# Nanobody design against the Lactobacillus PTS sugar transporter subunit IIA

Target, PTS sugar transporter subunit IIA: MTQLAGESAFCQQILQQMTLQPIGSQGMDMNAVLSAIVTAVPDEYVKDRLEVAQRLKKRLDLAPLGLPGSHLALLHTRTRAVSKCFFAIYDLAEPIAMTAMDQSKIMVKRQLLLLAPEDLPEASANVLGMISSFLVMSDQTLQLFESGNCQEIAAAIAQQYLGQVTQRLNQARGQS

Starting nanobody, numbered sequentially along the chain: EVQLVESGGGLVQAGGSLRLSCVASGITSELVYMAWYRQPPGNERDWVATILNGRTYYADSVKGRFTVSRDNAKNTLYLQMNSLEPEDTATYYCWDNYLEIWGQGTLVTVSS

Co-folded model of the target and the binder:
């Protein structure tokens, strides 16, 4: 019960604060775009922008982060340099070539950013996991994140979360 | 505290099969975005496969031979490895993309 209350409060906080904005990318590679994206994050969410940018670049070196069959990439890091969880969407002014998770080459037009503090509560981690699961749940959800506006995406995430809470509560009642 | 523990490694002849398991403890929904990596002796850690929710992706060298699956009820990620070759010899690691944690690894040795 306490965990569901924390999840709901965090989900509402994320949905109220999530943004979708353009970001300049002309003449830039992905590392330069990452630096620009981190610069655009509001001060209240980050303690050390250089550390956040370096962590994101390290994640790119670890594995390709583009989503196959789309124009999306998902960037995530968890670090002390983040003060609070931050979810934002950036429309790139110019598409950038990137290697996708299946090793194919895609043109990224929209960058999803997910930042988490190192001491992330379990309730918050559950919500972030749900958002990522929803992103790739179907071709329709992937297209929503790729083409939707901020309000459409936020509304869909809220509906998905409510559905999961309902299912979890029904399963708990069925077991009691 | 979240931990990832791999198991199922061992010695197998070329052409054989093994199934690796990665049990995640201390989480309930963090198996959404996970991967398998391997480190051949004396080499860097190489990506093997990724699962993001219901979608799976494979390195070209293992495609068609390896399958990732998960059992959310048991918080367990699996790697089914078929038609094993000596080049598959490595320590295999489970990685949670969100928590940025590695398991301790499980050794697979494929003899010719």
């Amino acid at each position: 019960m306490t965990q569901l209350a924390g999840e709901s409060a965090f989900c509402q906080q994320i949905l109220q604060q999530m943004t979708l904005q353009p970001i300049g990318s002309q003449g830039m590679d992905m590392n330069a775009v990452l630096s620009a994206i981190v610069t655009a994050v509001p001060d209240e969410y980050v303690k050390d922008r250089l550390e956040v940018a370096q962590r994101l670049k390290k994640r790119l070196d670890l594995a390709p982060l583009g989503l196959p069959g789309s124009h999306l990439a998902l960037l995530h890091t968890r670090t002390r340099a983040v003060s609070k969880c931050f979810f934002a969407i950036y429309d790139l002014a110019e598409p950038i070539a990137m290697t996708a998770m299946d090793q194919s080459k895609i043109m990224v037009k929209r960058q999803l950013l997910l930042l988490a503090p190192e001491d992330l509560p379990e309730a918050s981690a559950n919500v972030l996991g749900m958002i990522s699961s929803f992103l790739v749940m179907s071709d329709q959800t992937l297209q929503l994140f790729e083409s939707g506006n901020c309000q459409e995406i936020a509304a869909a995430i809220a509906q998905q979360y409510l559905g999961q809470v309902t299912q979890r509560l029904n399963q708990a009642r069925g077991q009691s | 505290e979240v931990q990832l523990v791999e198991s199922g490694g061992g010695l197998v002849q070329a052409g054989g099969s093994l199934r690796l398991s990665c049990v995640a403890s201390g989480i309930t929904s963090e198996l959404v975005y996970m991967a398998w990596y391997r480190q051949p002796p004396g080499n860097e850690r190489d990506w093997v496969a990724t699962i993001l929710n219901g979608r799976t992706y494979y390195a070209d060298s293992v495609k068609g031979r390896f399958t990732v699956s998960r059992d959310n009820a048991k918080n367990t990620l699996y790697l089914q490895m078929n038609s094993l070759e000596p080049e598959d010899t490595a320590t295999y690691y489970c990685w949670d993309n969100y928590l940025e944690i590695w398991g301790q690894g499980t050794l697979v040795t494929v003899s010719s």

All structures and outcomes described here were predicted by computation, and none was checked by experiment.

## CDR2 and the arginine-facing side of CDR3

The first trial, N53G, removed a binder side chain that hydrogen-bonded to target Ser133 and rested against Ser133 and Val136. The variant was predicted to bind better and became the reference, the running best against which the next trial was judged. Gly53 only grazed those residues, so contacts did not explain the gain; glycine may have eased the turn of the CDR2 loop.

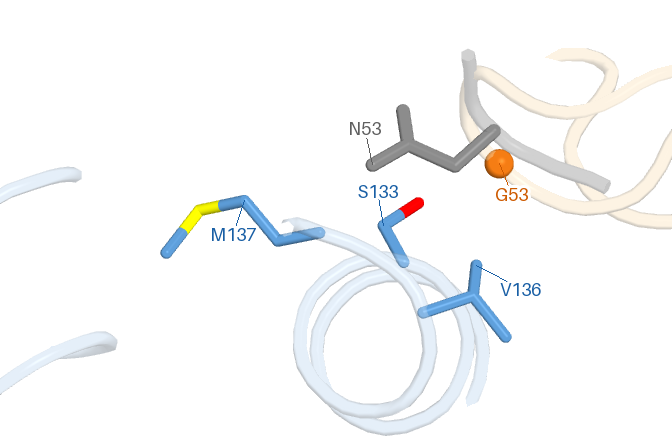
N53G beside target Ser133, Val136 and Met137, with the old side chain in gray, the new in orange and target residues in blue. Only one of the repeated predictions is pictured each time, with dashes for its possible hydrogen bonds; some don't hold up in repeat predictions, and the text doesn't count them.

E100Q neutralized binder Glu100, which formed salt bridges with target Arg55 and Arg59 and hydrogen bonds with Thr77 and the Arg78 backbone. It underperformed in silico and was dropped. Gln100 merely leaned on target Thr77, and two hydrogen bonds elsewhere disappeared. At this stage the binder may have depended on Glu100 to engage the target's arginines.

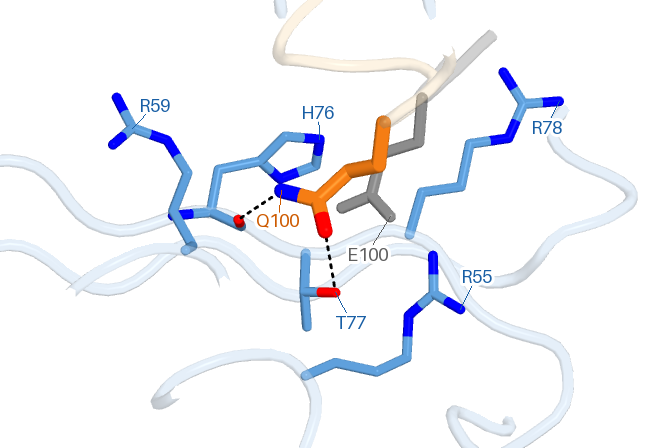
E100Q among target Arg55, Arg59, His76, Thr77 and Arg78.

N97E replaced a CDR3 asparagine that hydrogen-bonded to target Arg59. This design came out ahead in the prediction and took over as the reference. Glu97 made a salt bridge with Arg59 and reached target His76, touching it and forming a hydrogen bond. A longer, acidic side chain probably suited this basic patch enough to offset a few contacts lost elsewhere.

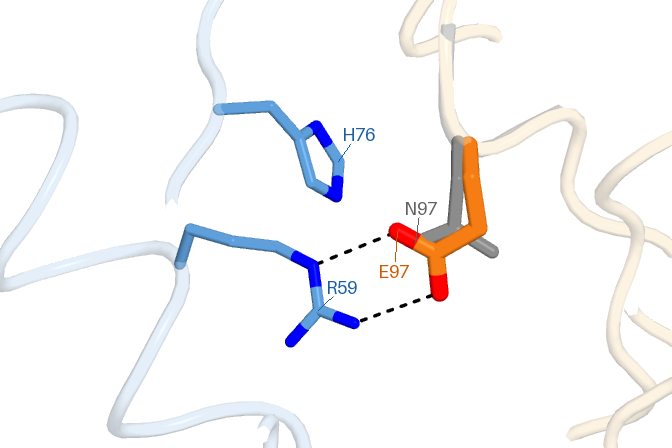
N97E with target Arg59 and His76.

R55S shortened the binder's own Arg55, which lay against target Val136. The result was expected to be a weaker binder, so arginine stayed. Ser55 hardly reached Val136, and binder Trp95 lost contact with target Leu62. Arginine's long aliphatic stem likely covered the valine in a way serine could not.

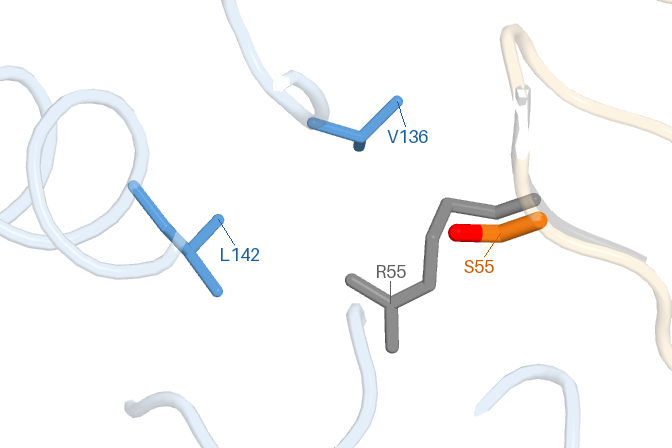
R55S near target Val136 and Leu142.

Y57R+E97D changed binder Tyr57, which sat against target Pro68, Met101 and Asp102, together with Glu97, the partner of target Arg59 and His76. The pair was predicted to bind far worse and was discarded. Arg57 formed a salt bridge with Asp102 but left Pro68 and Met101, Asp97 kept the polar bonds without nestling against His76, and the binder shifted. Lost packing was a plausible cause, though neither replacement could be singled out.

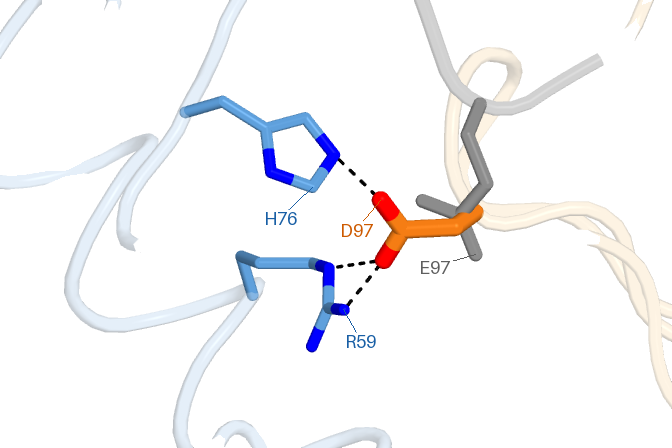
E97D with target Arg59 and His76.

Y57H altered only that tyrosine, again starting from its contacts with target Pro68, Met101 and Asp102. It fell far behind in the prediction, and Tyr57 was retained. His57 touched Pro68 and hydrogen-bonded to Asp102 but missed Met101, and the binder again moved. Both substitutes for Tyr57 had lost the methionine, suggesting that a polar bond to Asp102 could not stand in for the larger ring's packing.

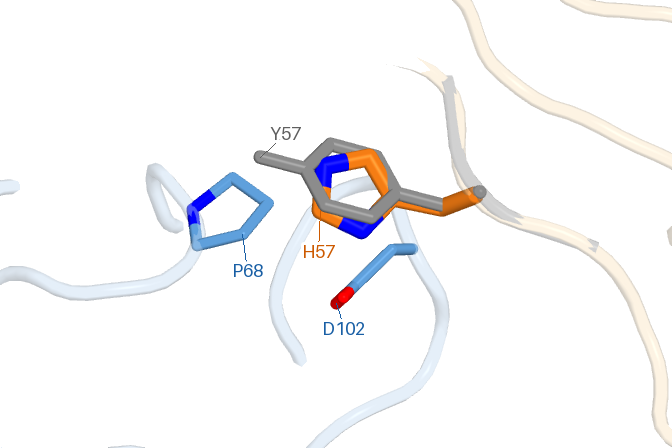
Y57H beside target Pro68 and Asp102, with the old binder laid onto the new pose.

## CDR1 and CDR3 along the target's Glu122–Ser133 helix

V32T put a hydroxyl on binder position 32, where valine touched target Gly129. Predicted binding was essentially unchanged, and valine stayed. Thr32 contacted Ser133 as well as Gly129, but a side chain of such similar shape apparently offered little that was new.

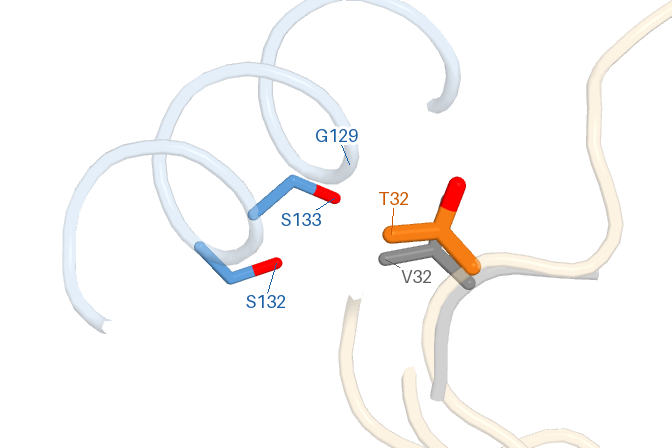
V32T next to target Gly129, Ser132 and Ser133.

V32D+L99R replaced that same valine at target Gly129 and binder Leu99, whose backbone hydrogen-bonded to target Arg78. The combination outperformed the reference in silico, and both replacements were carried forward. Asp32 added a hydrogen bond to target Ser133. Arg99 kept the backbone bond, lay along target Glu122 and Ala125, formed a salt bridge with Glu122 and hydrogen-bonded to Asn126. These polar links to the helix probably helped, although the trial did not separate the two replacements.

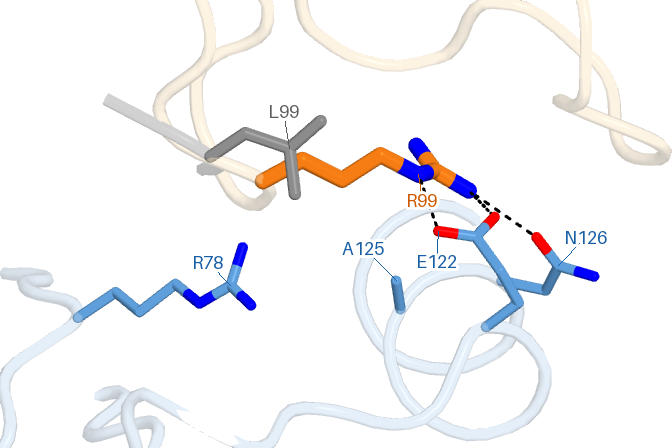
L99R with target Arg78, Glu122, Ala125 and Asn126.

Y98I exchanged binder Tyr98, which was lodged among target His76, Leu114, Leu128, Gly129 and Ser132 and hydrogen-bonded to the serine. The variant came out level in the prediction and was not adopted. Ile98 settled against target Ala125 and Leu128, suggesting that another hydrophobic side chain could serve here without the ring or its hydroxyl.

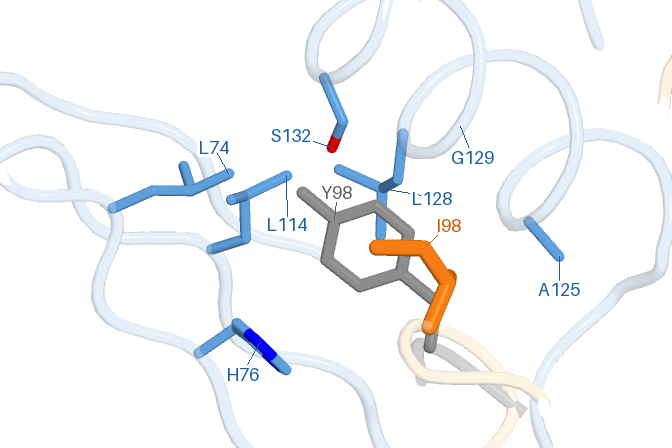
Y98I among target His76, Leu114, Ala125, Leu128 and Ser132.

R99Y took away the binder arginine that engaged target Glu122, Ala125 and Asn126. A much weaker binder was expected, and the reference stood. Tyr99 retained only the backbone bond to target Arg78. Arginine's reach and positive charge therefore seemed to matter more than bulk alone.

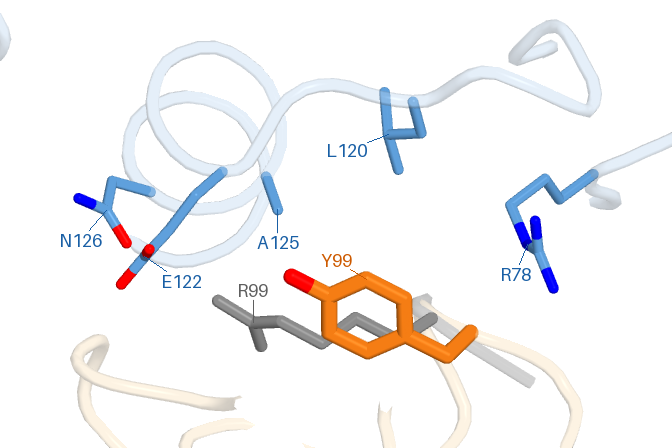
R99Y near target Arg78, Leu120, Glu122, Ala125 and Asn126.

I27N changed a CDR1 isoleucine that just brushed target Glu122. It made no clear difference in silico and was not kept. Asn27 had no lasting contact with the target, as might be expected of a position at the margin of the interface.

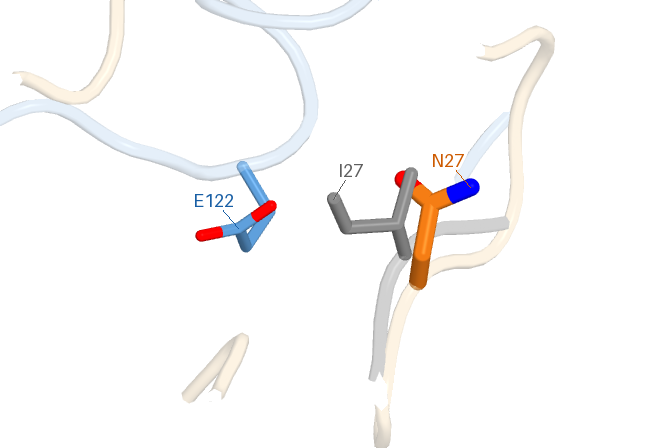
I27N near target Glu122.

## The surface around target His76 and the interface rim

E97N+E100D shortened both CDR3 glutamates: Glu97, which met target Arg59 and His76, and Glu100, which met target Arg55 and Arg78. The design was predicted to bind worse and was set aside. Asn97 had a hydrogen bond to Arg59 in place of the salt bridge and no longer touched His76. Asp100 stayed paired with target Arg55 but lost the bond to the Arg78 backbone. The result fitted the earlier preference for Glu97, though either replacement could have contributed.

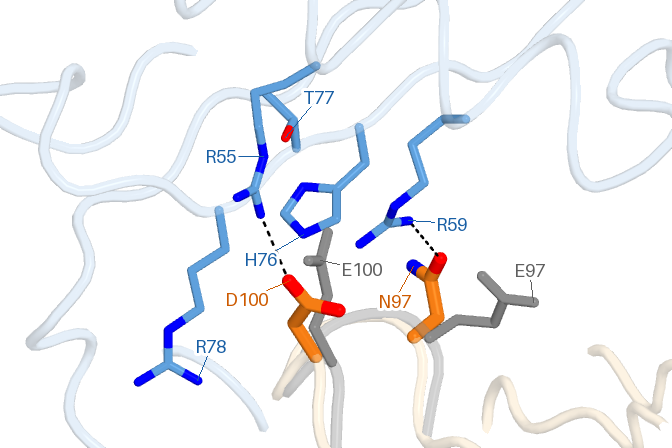
E97N+E100D among target Arg55, Arg59, His76, Thr77 and Arg78.

Y33D replaced binder Tyr33, which rested on target Leu74, His76 and Met101 and hydrogen-bonded to the histidine. It underperformed by a wide margin in silico and was rejected. Asp33 held no stable contact with the target. A short, charged side chain was probably unable to cover this largely nonpolar patch.

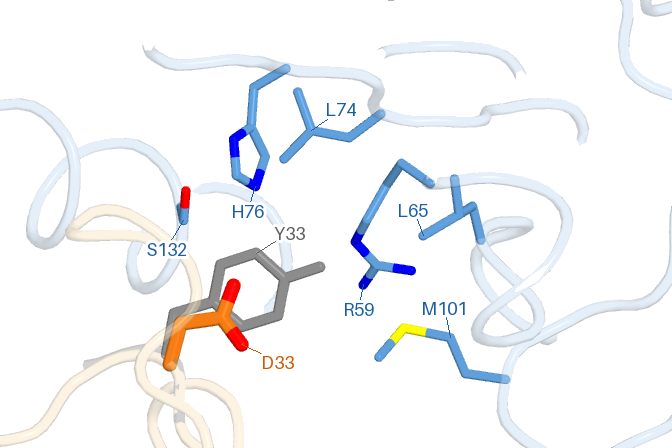
Y33D with target Leu65, Leu74, His76 and Met101 among the surrounding residues.

Y33I+R99K changed the same tyrosine on that patch, along with the binder arginine at target Glu122, Ala125 and Asn126. The prediction put it far behind, and neither replacement was kept. Ile33 touched target Met101 and Val136 but not Leu74 or His76, Lys99 found no steady partner, and the binder shifted. Hydrophobicity and positive charge may not have sufficed without the original shapes, but the loss could not be assigned to one position.

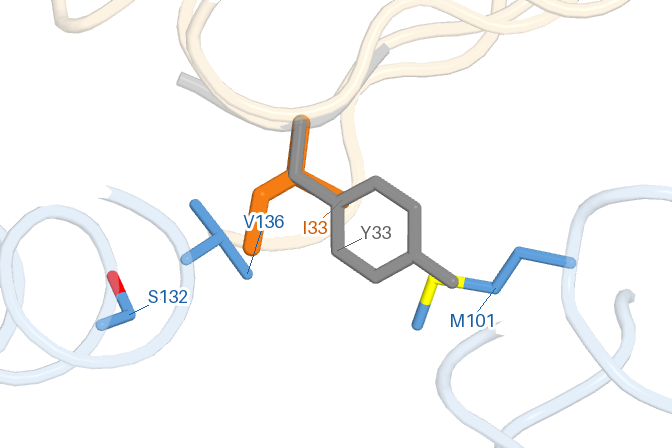
Y33I beside target Met101, Ser132 and Val136, with the old binder laid onto the new pose.

E100N removed the binder acid that paired with target Arg55 and hydrogen-bonded to the Arg78 backbone. The variant was predicted to bind about as well as the reference, which stayed in place. Asn100 lost both bonds but still touched Arg78, which gained a hydrogen bond to the backbone of binder Tyr98. Unlike in the E100Q trial, binder Glu97 was now paired with target Arg59, perhaps making a second acid dispensable.

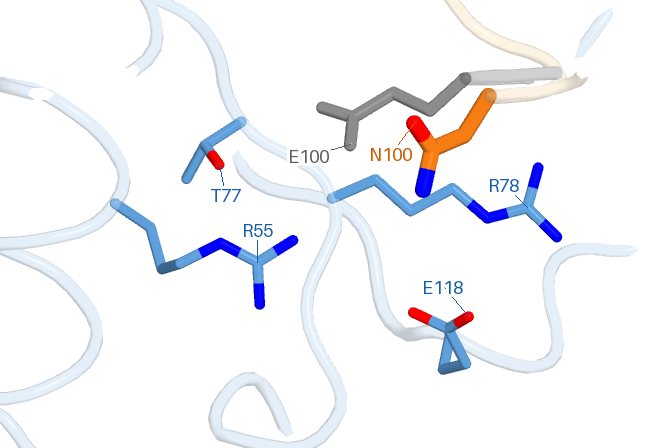
E100N near target Arg55, Thr77, Arg78 and Glu118.

Y58K swapped a CDR2 tyrosine that only skimmed target Gln103. The two designs were about even in silico, so tyrosine remained. Lys58 made the same glancing contact, which suggested that this side chain contributed little to the interface.

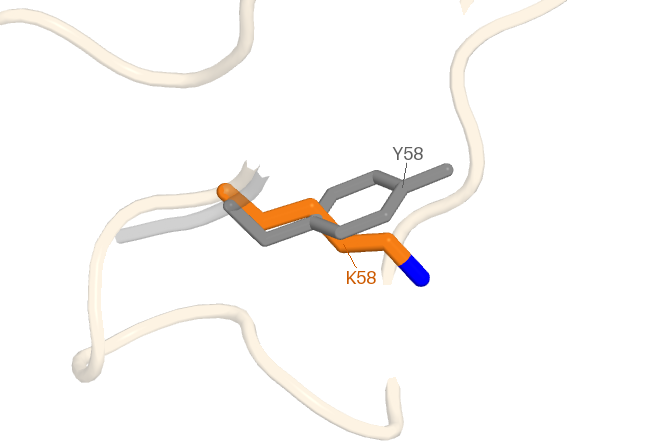
Y58K, with no target residue close enough to be drawn.

Y98D placed an acid where binder Tyr98 contacted target His76, Leu114, Leu128, Gly129 and Ser132. It was expected to be a far weaker binder and was not retained. Asp98 made only faint contacts, and binder Tyr33 and Arg99 lost their hydrogen bonds to target His76 and Arg78, respectively. Since isoleucine had been tolerated, the likely problem was a small, charged group in a site suited to nonpolar bulk.

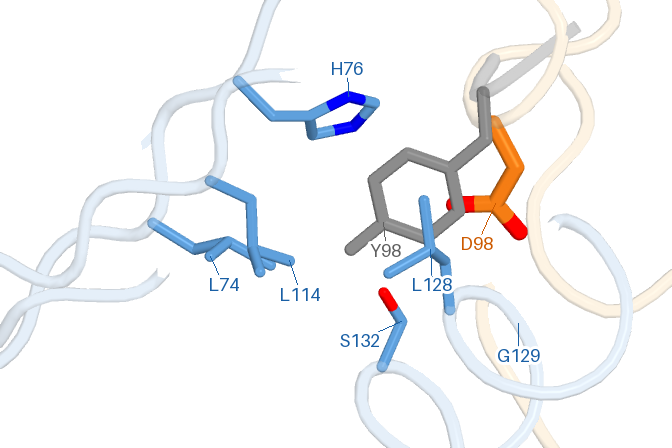
Y98D among target Leu74, His76, Leu114, Leu128, Gly129 and Ser132.

## The interface as a whole

The best design carried V32D+N53G+N97E+L99R and was predicted to bind far better than the starting nanobody, with a confidently modelled interface.

Final sequence: EVQLVESGGGLVQAGGSLRLSCVASGITSELDYMAWYRQPPGNERDWVATILGGRTYYADSVKGRFTVSRDNAKNTLYLQMNSLEPEDTATYYCWDEYREIWGQGTLVTVSS

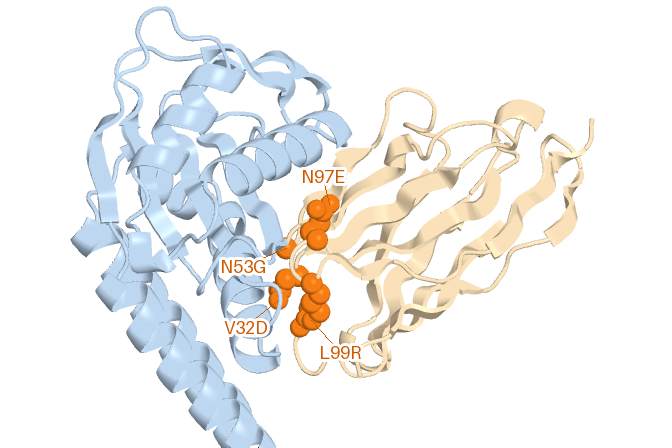
The final complex, with the target in pale blue, the binder in pale orange and side chains that differ from the start as orange spheres.

The predictions favored large side chains over the target's nonpolar surface: binder Tyr33 on target Leu74, His76 and Met101, binder Tyr57 on target Pro68 and Met101, and tyrosine or isoleucine at binder position 98 against target Leu128. Around these they favored long, charged residues, with binder Glu97 facing target Arg59, binder Arg99 facing target Glu122, and binder Arg55 covering target Val136 and, in the final model, pairing with Asp139. Glycine was preferred to asparagine at binder position 53, while Asp32 was never assessed on its own.

Binder positions 27 and 58 tolerated the replacements tried, and position 100 accepted asparagine in the final design, although glutamine had fared worse earlier. The predictions argued against aspartate at binder positions 33 and 98, against serine at 55 or tyrosine at 99, and against trading the packing of Tyr57 for a polar bond.